# Fitting a nanobody to a DUF222 domain-containing protein

The site on this DUF222 domain-containing protein posed a problem of mixed chemistry. Its helices carried acidic and basic side chains alongside aromatic rings, so a binder had to cover nonpolar surface without leaving charges cut off from water or a partner. Every effect on binding described here was inferred by computation, as was every structure, and none was measured.

Target sequence: MSLDVSEDLLHKAEAGEVGDADFIDCVKQSLPFAWELIAKVVNDLKNGVVSSSGSTQFADNTTPPPDEQARGQLLRVLASDAMRGALERHYGVKLAFQNCHRIAAFPAAEVDSDTYRKFISPRGQLLNQSPELRDC

Starting nanobody: EVQLVESGGGVVQPGGSLRLSCAASGSIDNILSMAWYRQAPGKQRELVALIFIKYGPGSADSVKGRFTISRVNAKDTVYLQMNSLRPEDTALYYCYMFTSLGGPEVFYWGQGTLVTVSS

Predicted complex (target, then binder):
Amino acid sequence: MSLDVSEDLLHKAEAGEVGDADFIDCVKQSLPFAWELIAKVVNDLKNGVVSSSGSTQFADNTTPPPDEQARGQLLRVLASDAMRGALERHYGVKLAFQNCHRIAAFPAAEVDSDTYRKFISPRGQLLNQSPELRDC
Amino acid sequence: EVQLVESGGGVVQPGGSLRLSCAASGSIDNILSMAWYRQAPGKQRELVALIFIKYGPGSADSVKGRFTISRVNAKDTVYLQMNSLRPEDTALYYCYMFTSLGGPEVFYWGQGTLVTVSS
Repeated sequence: MSLDVSEDLLHKAEAGEVGDADFIDCVKQSLPFAWELIAKVVNDLKNGVVSSSGSTQFADNTTPPPDEQARGQLLRVLASDAMRGALERHYGVKLAFQNCHRIAAFPAAEVDSDTYRKFISPRGQLLNQSPELRDC
Repeated sequence: EVQLVESGGGVVQPGGSLRLSCAASGSIDNILSMAWYRQAPGKQRELVALIFIKYGPGSADSVKGRFTISRVNAKDTVYLQMNSLRPEDTALYYCYMFTSLGGPEVFYWGQGTLVTVSS
């Protein structure tokens, strides 16, 4: 099970009363490595610690997770529309994911940018095959 | 209120070594990760090394095998061991700590310690 859902939160869900704040708290507790890494990448973006990529700046992570459990957390968060969407709304960013553990945060306003399109493209995926990313 | 204080910077010859340290001026509850960043003149600040308290070190590729991050258990102190230094490692080095007390995320930054690698 990806999420550790409290009785109170389950009751709220049955009543149709789950807000983003409650859901994000659940994600933070259930998938703490993924949350910590995403928060760090978002903070990098806000502080100008960005990747060099054309006219649009974004922050990303290329550091491998310490183990398979940690990598699995990233995969579960980013593959879930609900989890990814809630985090995007909470931080005001657009999250993108390539191979393994290369997640990126773009400013929300840049989702139509050429840099963003290249990042999420088949070409972008194929070119993201550096040695440290191939062993995932 | 709480400040991160870096030390250990200085001038060193190419090929030399330095050890940077960073400590909090007070107690920081529930630290989740610690890191070192650097900023060279005219460049953007970049991650050098990162350590997750629960998950161990995750190194940035920019300093492959030359720099090692470590921490002292029971203290809010983080170190950066820098070996085989090169002129391009010249930068202001910043300590970083990330915490959350079940509420908003809080990020602490130091003022930086200067490392100059020159012959």

Residues were numbered sequentially along each chain, not by an antibody scheme. A script chose the edits and applied them to the current lead, the best design so far. The first lead was the starting nanobody, which could not be placed reliably on the target.

## Design 1: Y55V

Valine replaced Tyr55 in the binder's CDR2, a ring with no assignable target partner. The design ranked about level with the current lead, and the edit was not kept. Val55 made no lasting contact with the target.

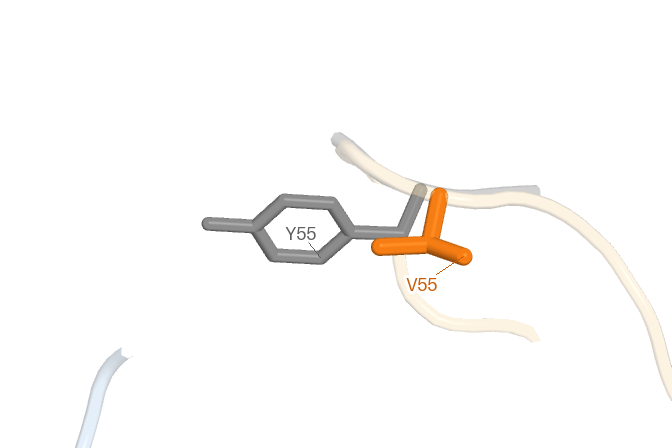
Y55V is shown with the old binder laid onto the new pose, the old side chain gray and the new one orange, and no target residue (blue in close-ups) near enough to draw. Dashes in these pictures mark polar contacts in a single prediction; the discussion ignores those that don't recur across predictions.

## Design 2: L32Q and E105K

Binder Leu32 in CDR1 became a polar glutamine, and Glu105 in CDR3 reversed its charge. Neither had known contacts. The pair ranked lower than the current lead and was dropped. Placement remained uncertain, and the two effects could not be separated.

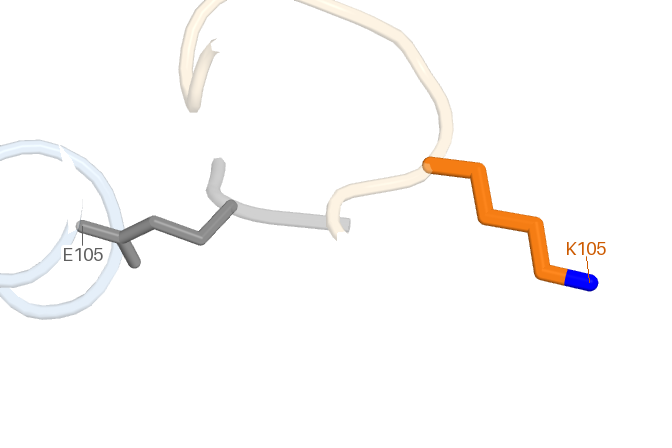
E105K is shown with the old binder overlaid on the new pose and no target residue within drawing range.

## Design 3: Y55L and S100I

Aliphatic side chains replaced the binder's Tyr55 and CDR3 Ser100, removing two hydroxyls whose partners were unknown. Predicted affinity was lower, so the current lead stayed. No dependable binding geometry emerged to explain why.

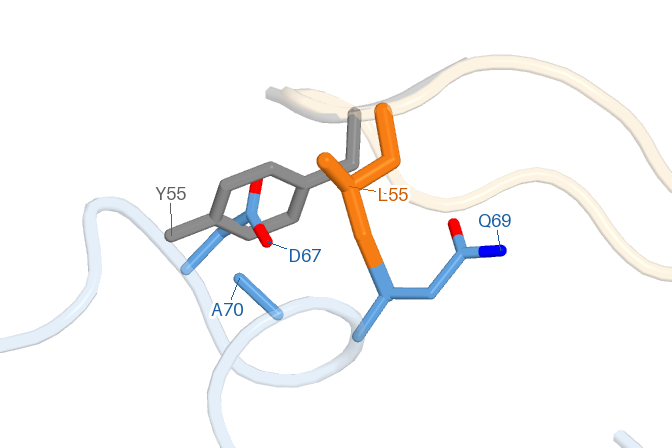
Y55L appears near target Asp67, Gln69 and Ala70, with the old binder overlaid on the new pose.

## Design 4: G58D and S100L

The binder gained a carboxylate at Gly58 in CDR2 and a leucine at Ser100, both positions without established contacts. This design ranked lower and was set aside. Its orientation was unresolved, and either edit could have been responsible.

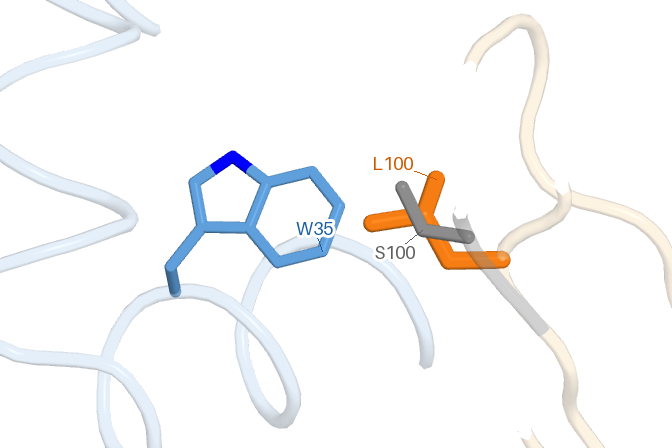
S100L is shown with target Trp35.

## Design 5: Y55N and G103F

These edits took a ring from binder Tyr55 and added one at Gly103 in CDR3, neither of which had a defined partner. The result ranked below the current lead, and both were discarded. The modelled complex was too uncertain to supply a reason.

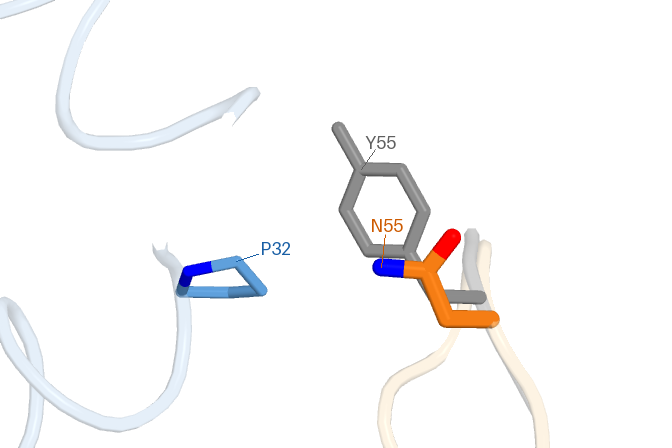
Y55N appears beside target Pro32, with the old binder superimposed on the new pose.

## Design 6: F98W

Phe98 in the binder's CDR3, its contacts still undetermined, was enlarged to tryptophan. Predicted affinity was lower, and phenylalanine stayed. The larger indole may have been harder to accommodate, though there was no trustworthy pose to confirm this.

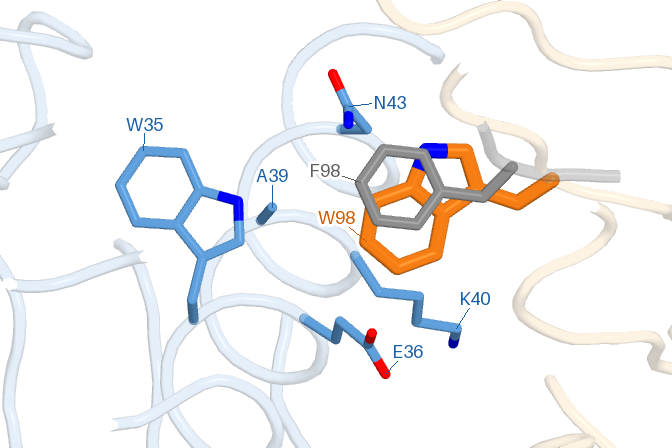
F98W is shown among target Trp35, Glu36, Ala39, Lys40 and Asn43.

## Design 7: F52R and Y96I

Two binder aromatics with no assigned contacts were replaced, Phe52 in CDR2 by arginine and Tyr96 in CDR3 by isoleucine. The combination ranked lower and was not carried forward. It found no settled position, leaving the cause open.

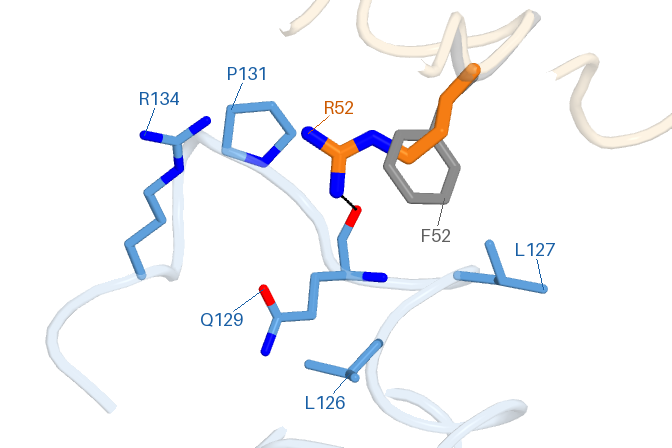
F52R appears with target Leu126, Leu127, Gln129, Pro131 and Arg134, the old binder laid onto the new pose.

## Design 8: L32Y and F52T

Binder Leu32 grew into a tyrosine while Phe52 shrank to threonine. What either had touched was unknown. Predicted affinity came out lower than for the current lead, which was retained. No reliable contacts were available to explain the loss.

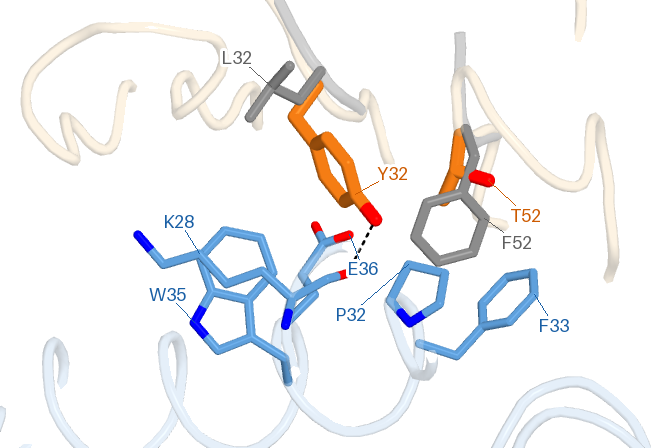
L32Y and F52T are shown near target Lys28, Pro32, Phe33, Trp35 and Glu36, with the old binder overlaid on the new pose.

## Design 9: Y96R

Arginine took the place of binder Tyr96, which had no identified partner. The design ranked lower and was dropped. A long cationic side chain may have suited this position poorly, but with the docking still ambiguous that was only a guess.

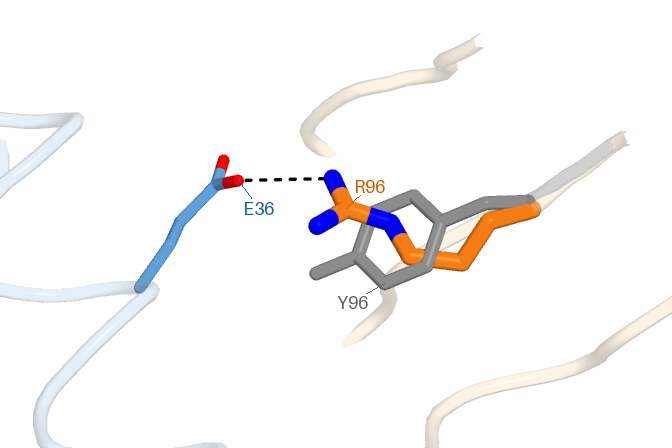
Y96R appears with target Glu36, the old binder superimposed on the new pose.

## Design 10: K54I

Lys54 in the binder's CDR2, also without known contacts, traded its positive charge for a branched hydrocarbon. A lower ranking followed, so lysine remained. The binder again could not be located with confidence, and the result went unexplained.

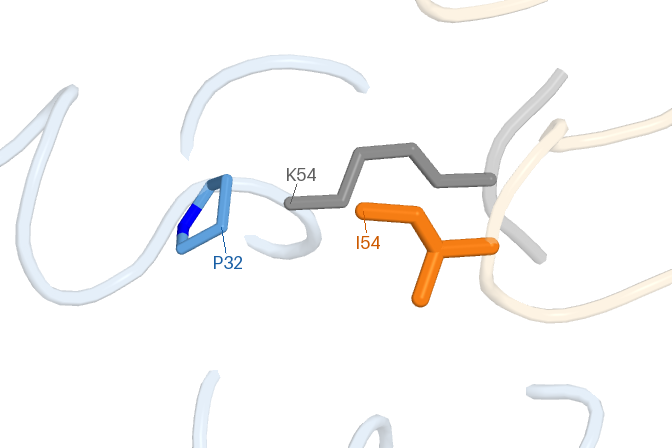
K54I is shown beside target Pro32.

## Design 11: Y55G

This edit removed the whole side chain of binder Tyr55, whose role was still undefined. Predicted affinity was lower, and tyrosine was kept. The pose stayed doubtful. Since valine had been tolerated, the position may have needed some bulk, or a less flexible backbone than glycine gave.

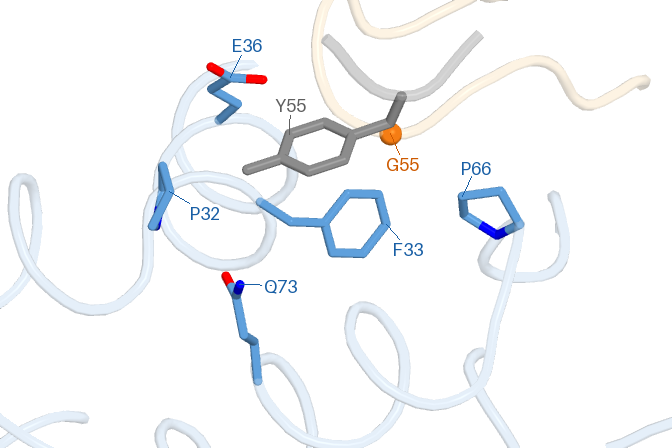
Y55G is shown with target Pro32, Phe33, Glu36, Pro66 and Gln73.

## Design 12: G58Q

Glutamine replaced binder Gly58, which had neither a side chain nor an established contact. The design ranked far higher and became the current lead.

The nanobody now took a definite position, with Gln58 resting against Thr63 in a target loop. Glutamine offered reach and a neutral amide, a plausible match for threonine's partly polar surface, and may have anchored CDR2. Replacing glycine may also have steadied the backbone. The shorter, charged aspartate had brought no such gain in design 4, although S100L clouded that comparison.

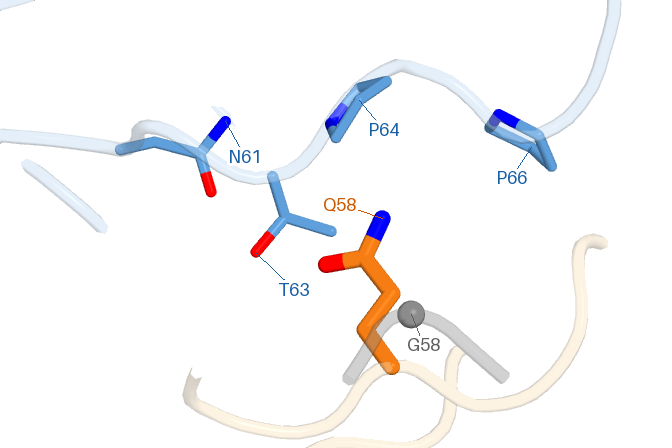
G58Q is shown with target Asn61, Thr63, Pro64 and Pro66.

## Design 13: S59F and E105G

Binder Ser59 in CDR2, which had only grazed target Thr63, became phenylalanine, and Glu105 became glycine. The glutamate had formed a salt bridge with target Lys28, and had both hydrogen-bonded to and lain against target Trp35 and Tyr91. Predicted affinity was far lower, and neither edit was kept.

Phe59 found no persistent partner, and Gly105 merely brushed Trp35. The binder shifted, and its Phe98 lost contact with target Glu36. Removing a carboxylate that paired with a charge and accepted hydrogen bonds was the likeliest cause, but E105G was never tested alone.

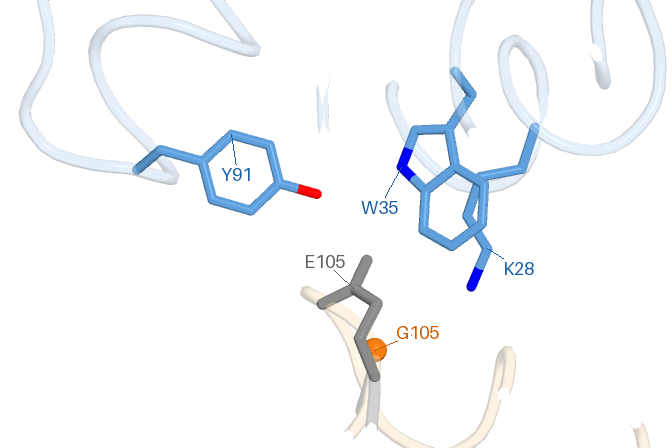
E105G is shown with target Lys28, Trp35 and Tyr91.

## Design 14: L32Y

Tyrosine replaced binder Leu32, which had nestled against target Trp35 and Glu36. The design ranked far below the current lead and was discarded.

The complex could no longer be modelled reliably. Leucine probably fitted the indole and the glutamate's methylenes in a way that a longer, rigid phenol could not. The earlier paired designs with glutamine or tyrosine here were consistent with a preference for a compact nonpolar group.

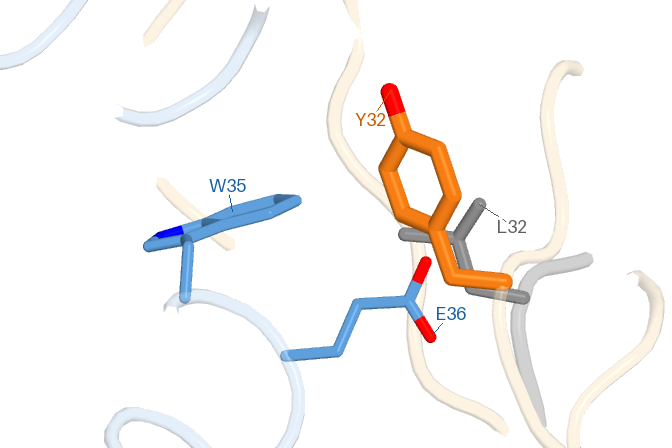
L32Y is shown beside target Trp35 and Glu36.

## Design 15: Y96T and V106A

Two side chains in the binder's CDR3 were shortened. Tyr96 had lightly touched target Lys40 and Asn43, while Val106 had no regular partner. This design ranked higher, and both edits joined G58Q in the current lead.

Neither Thr96 nor Ala106 held a target contact. Elsewhere, binder Phe52 gained packing against target Glu36 and Leu37, and binder Phe107 against target Ala39, while binder Phe98 lost its contact with Glu36. Less bulk may have let the other rings settle onto the helix, though neither edit could be credited alone.

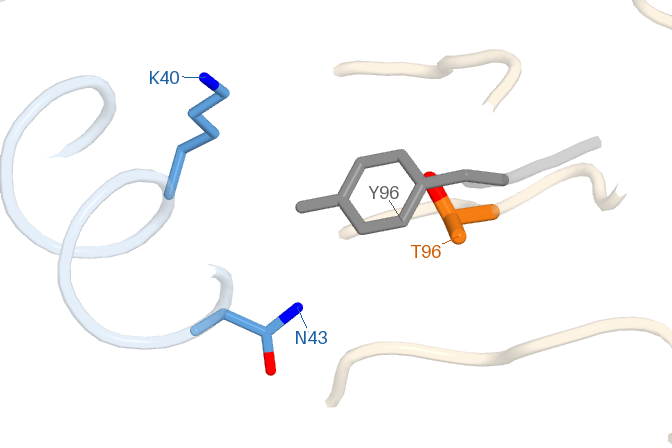
Y96T is shown with target Lys40 and Asn43.

## Design 16: P57T and P104R

Binder Pro57 in CDR2 became threonine, and Pro104 in CDR3 became arginine. Neither proline had engaged the target consistently. Predicted affinity was higher than for the current lead, and both edits were kept.

The new residues also lacked stable contacts, and binder Leu47 no longer lay against target Lys40, so the contacts did not explain the gain. Releasing proline's backbone constraint in one or both loops may have helped.

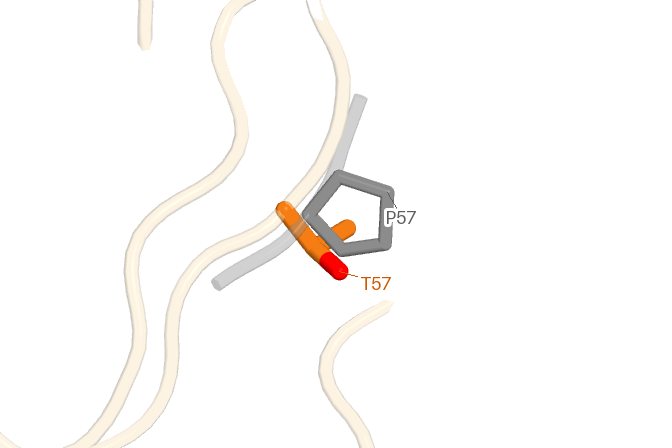
P57T is shown with no target residue close enough to draw.

## The final design

Design 16 was the best overall, carrying P57T, G58Q, Y96T, P104R and V106A. It ranked far higher than the start, and its interface was predicted with confidence.

Final sequence: EVQLVESGGGVVQPGGSLRLSCAASGSIDNILSMAWYRQAPGKQRELVALIFIKYGTQSADSVKGRFTISRVNAKDTVYLQMNSLRPEDTALYYCTMFTSLGGREAFYWGQGTLVTVSS

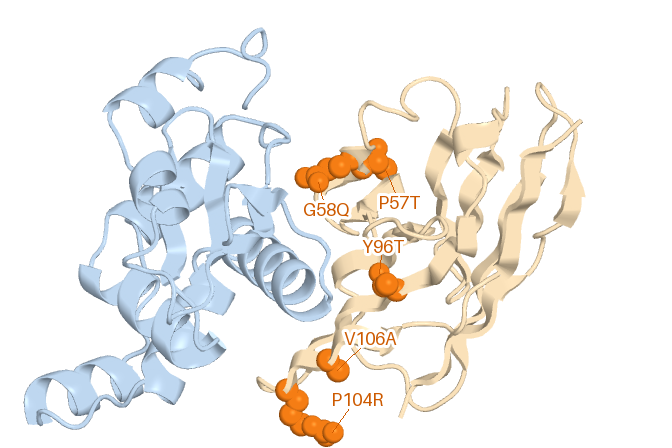
The whole final complex is shown with the target pale blue, the binder pale orange and the side chains that differ from the start as orange spheres.

## What the predictions favored

The predictions favored nonpolar and aromatic binder side chains along the target's helical surface. In the final model, binder Leu32 met Trp35 and Glu36, Phe52 covered Phe33, Glu36 and Leu37, Tyr55 touched Phe33, and Leu50 lay against Lys40. From CDR3, Phe98 reached target Trp35, Ala39 and once again Glu36, Ser100 touched Trp35, and Phe107 spanned Ala39, Lys40 and Asn43.

Polar groups completed the modelled interface. Glutamine at binder position 58, against target Thr63, was the only edit to bring a large gain by itself. Position 105 appeared to need a carboxylate, which paired with target Lys28 and hydrogen-bonded to His90 and Tyr91. In the binder framework, which no edit tested, Tyr37 hydrogen-bonded to target Asp44, Tyr37 and Arg45 leaned on target Val49, and Trp109 met target Asn47.

The predictions disfavored larger rings at binder positions 32 and 98, isoleucine at 54, glycine at 55 and arginine at 96, although only the change at 32 was tested on a well-placed lead. Both designs that removed Glu105 also ranked lower. Away from direct contact, they favored smaller residues at 96 and 106 and replacement of the prolines at 57 and 104, each supported only as a pair.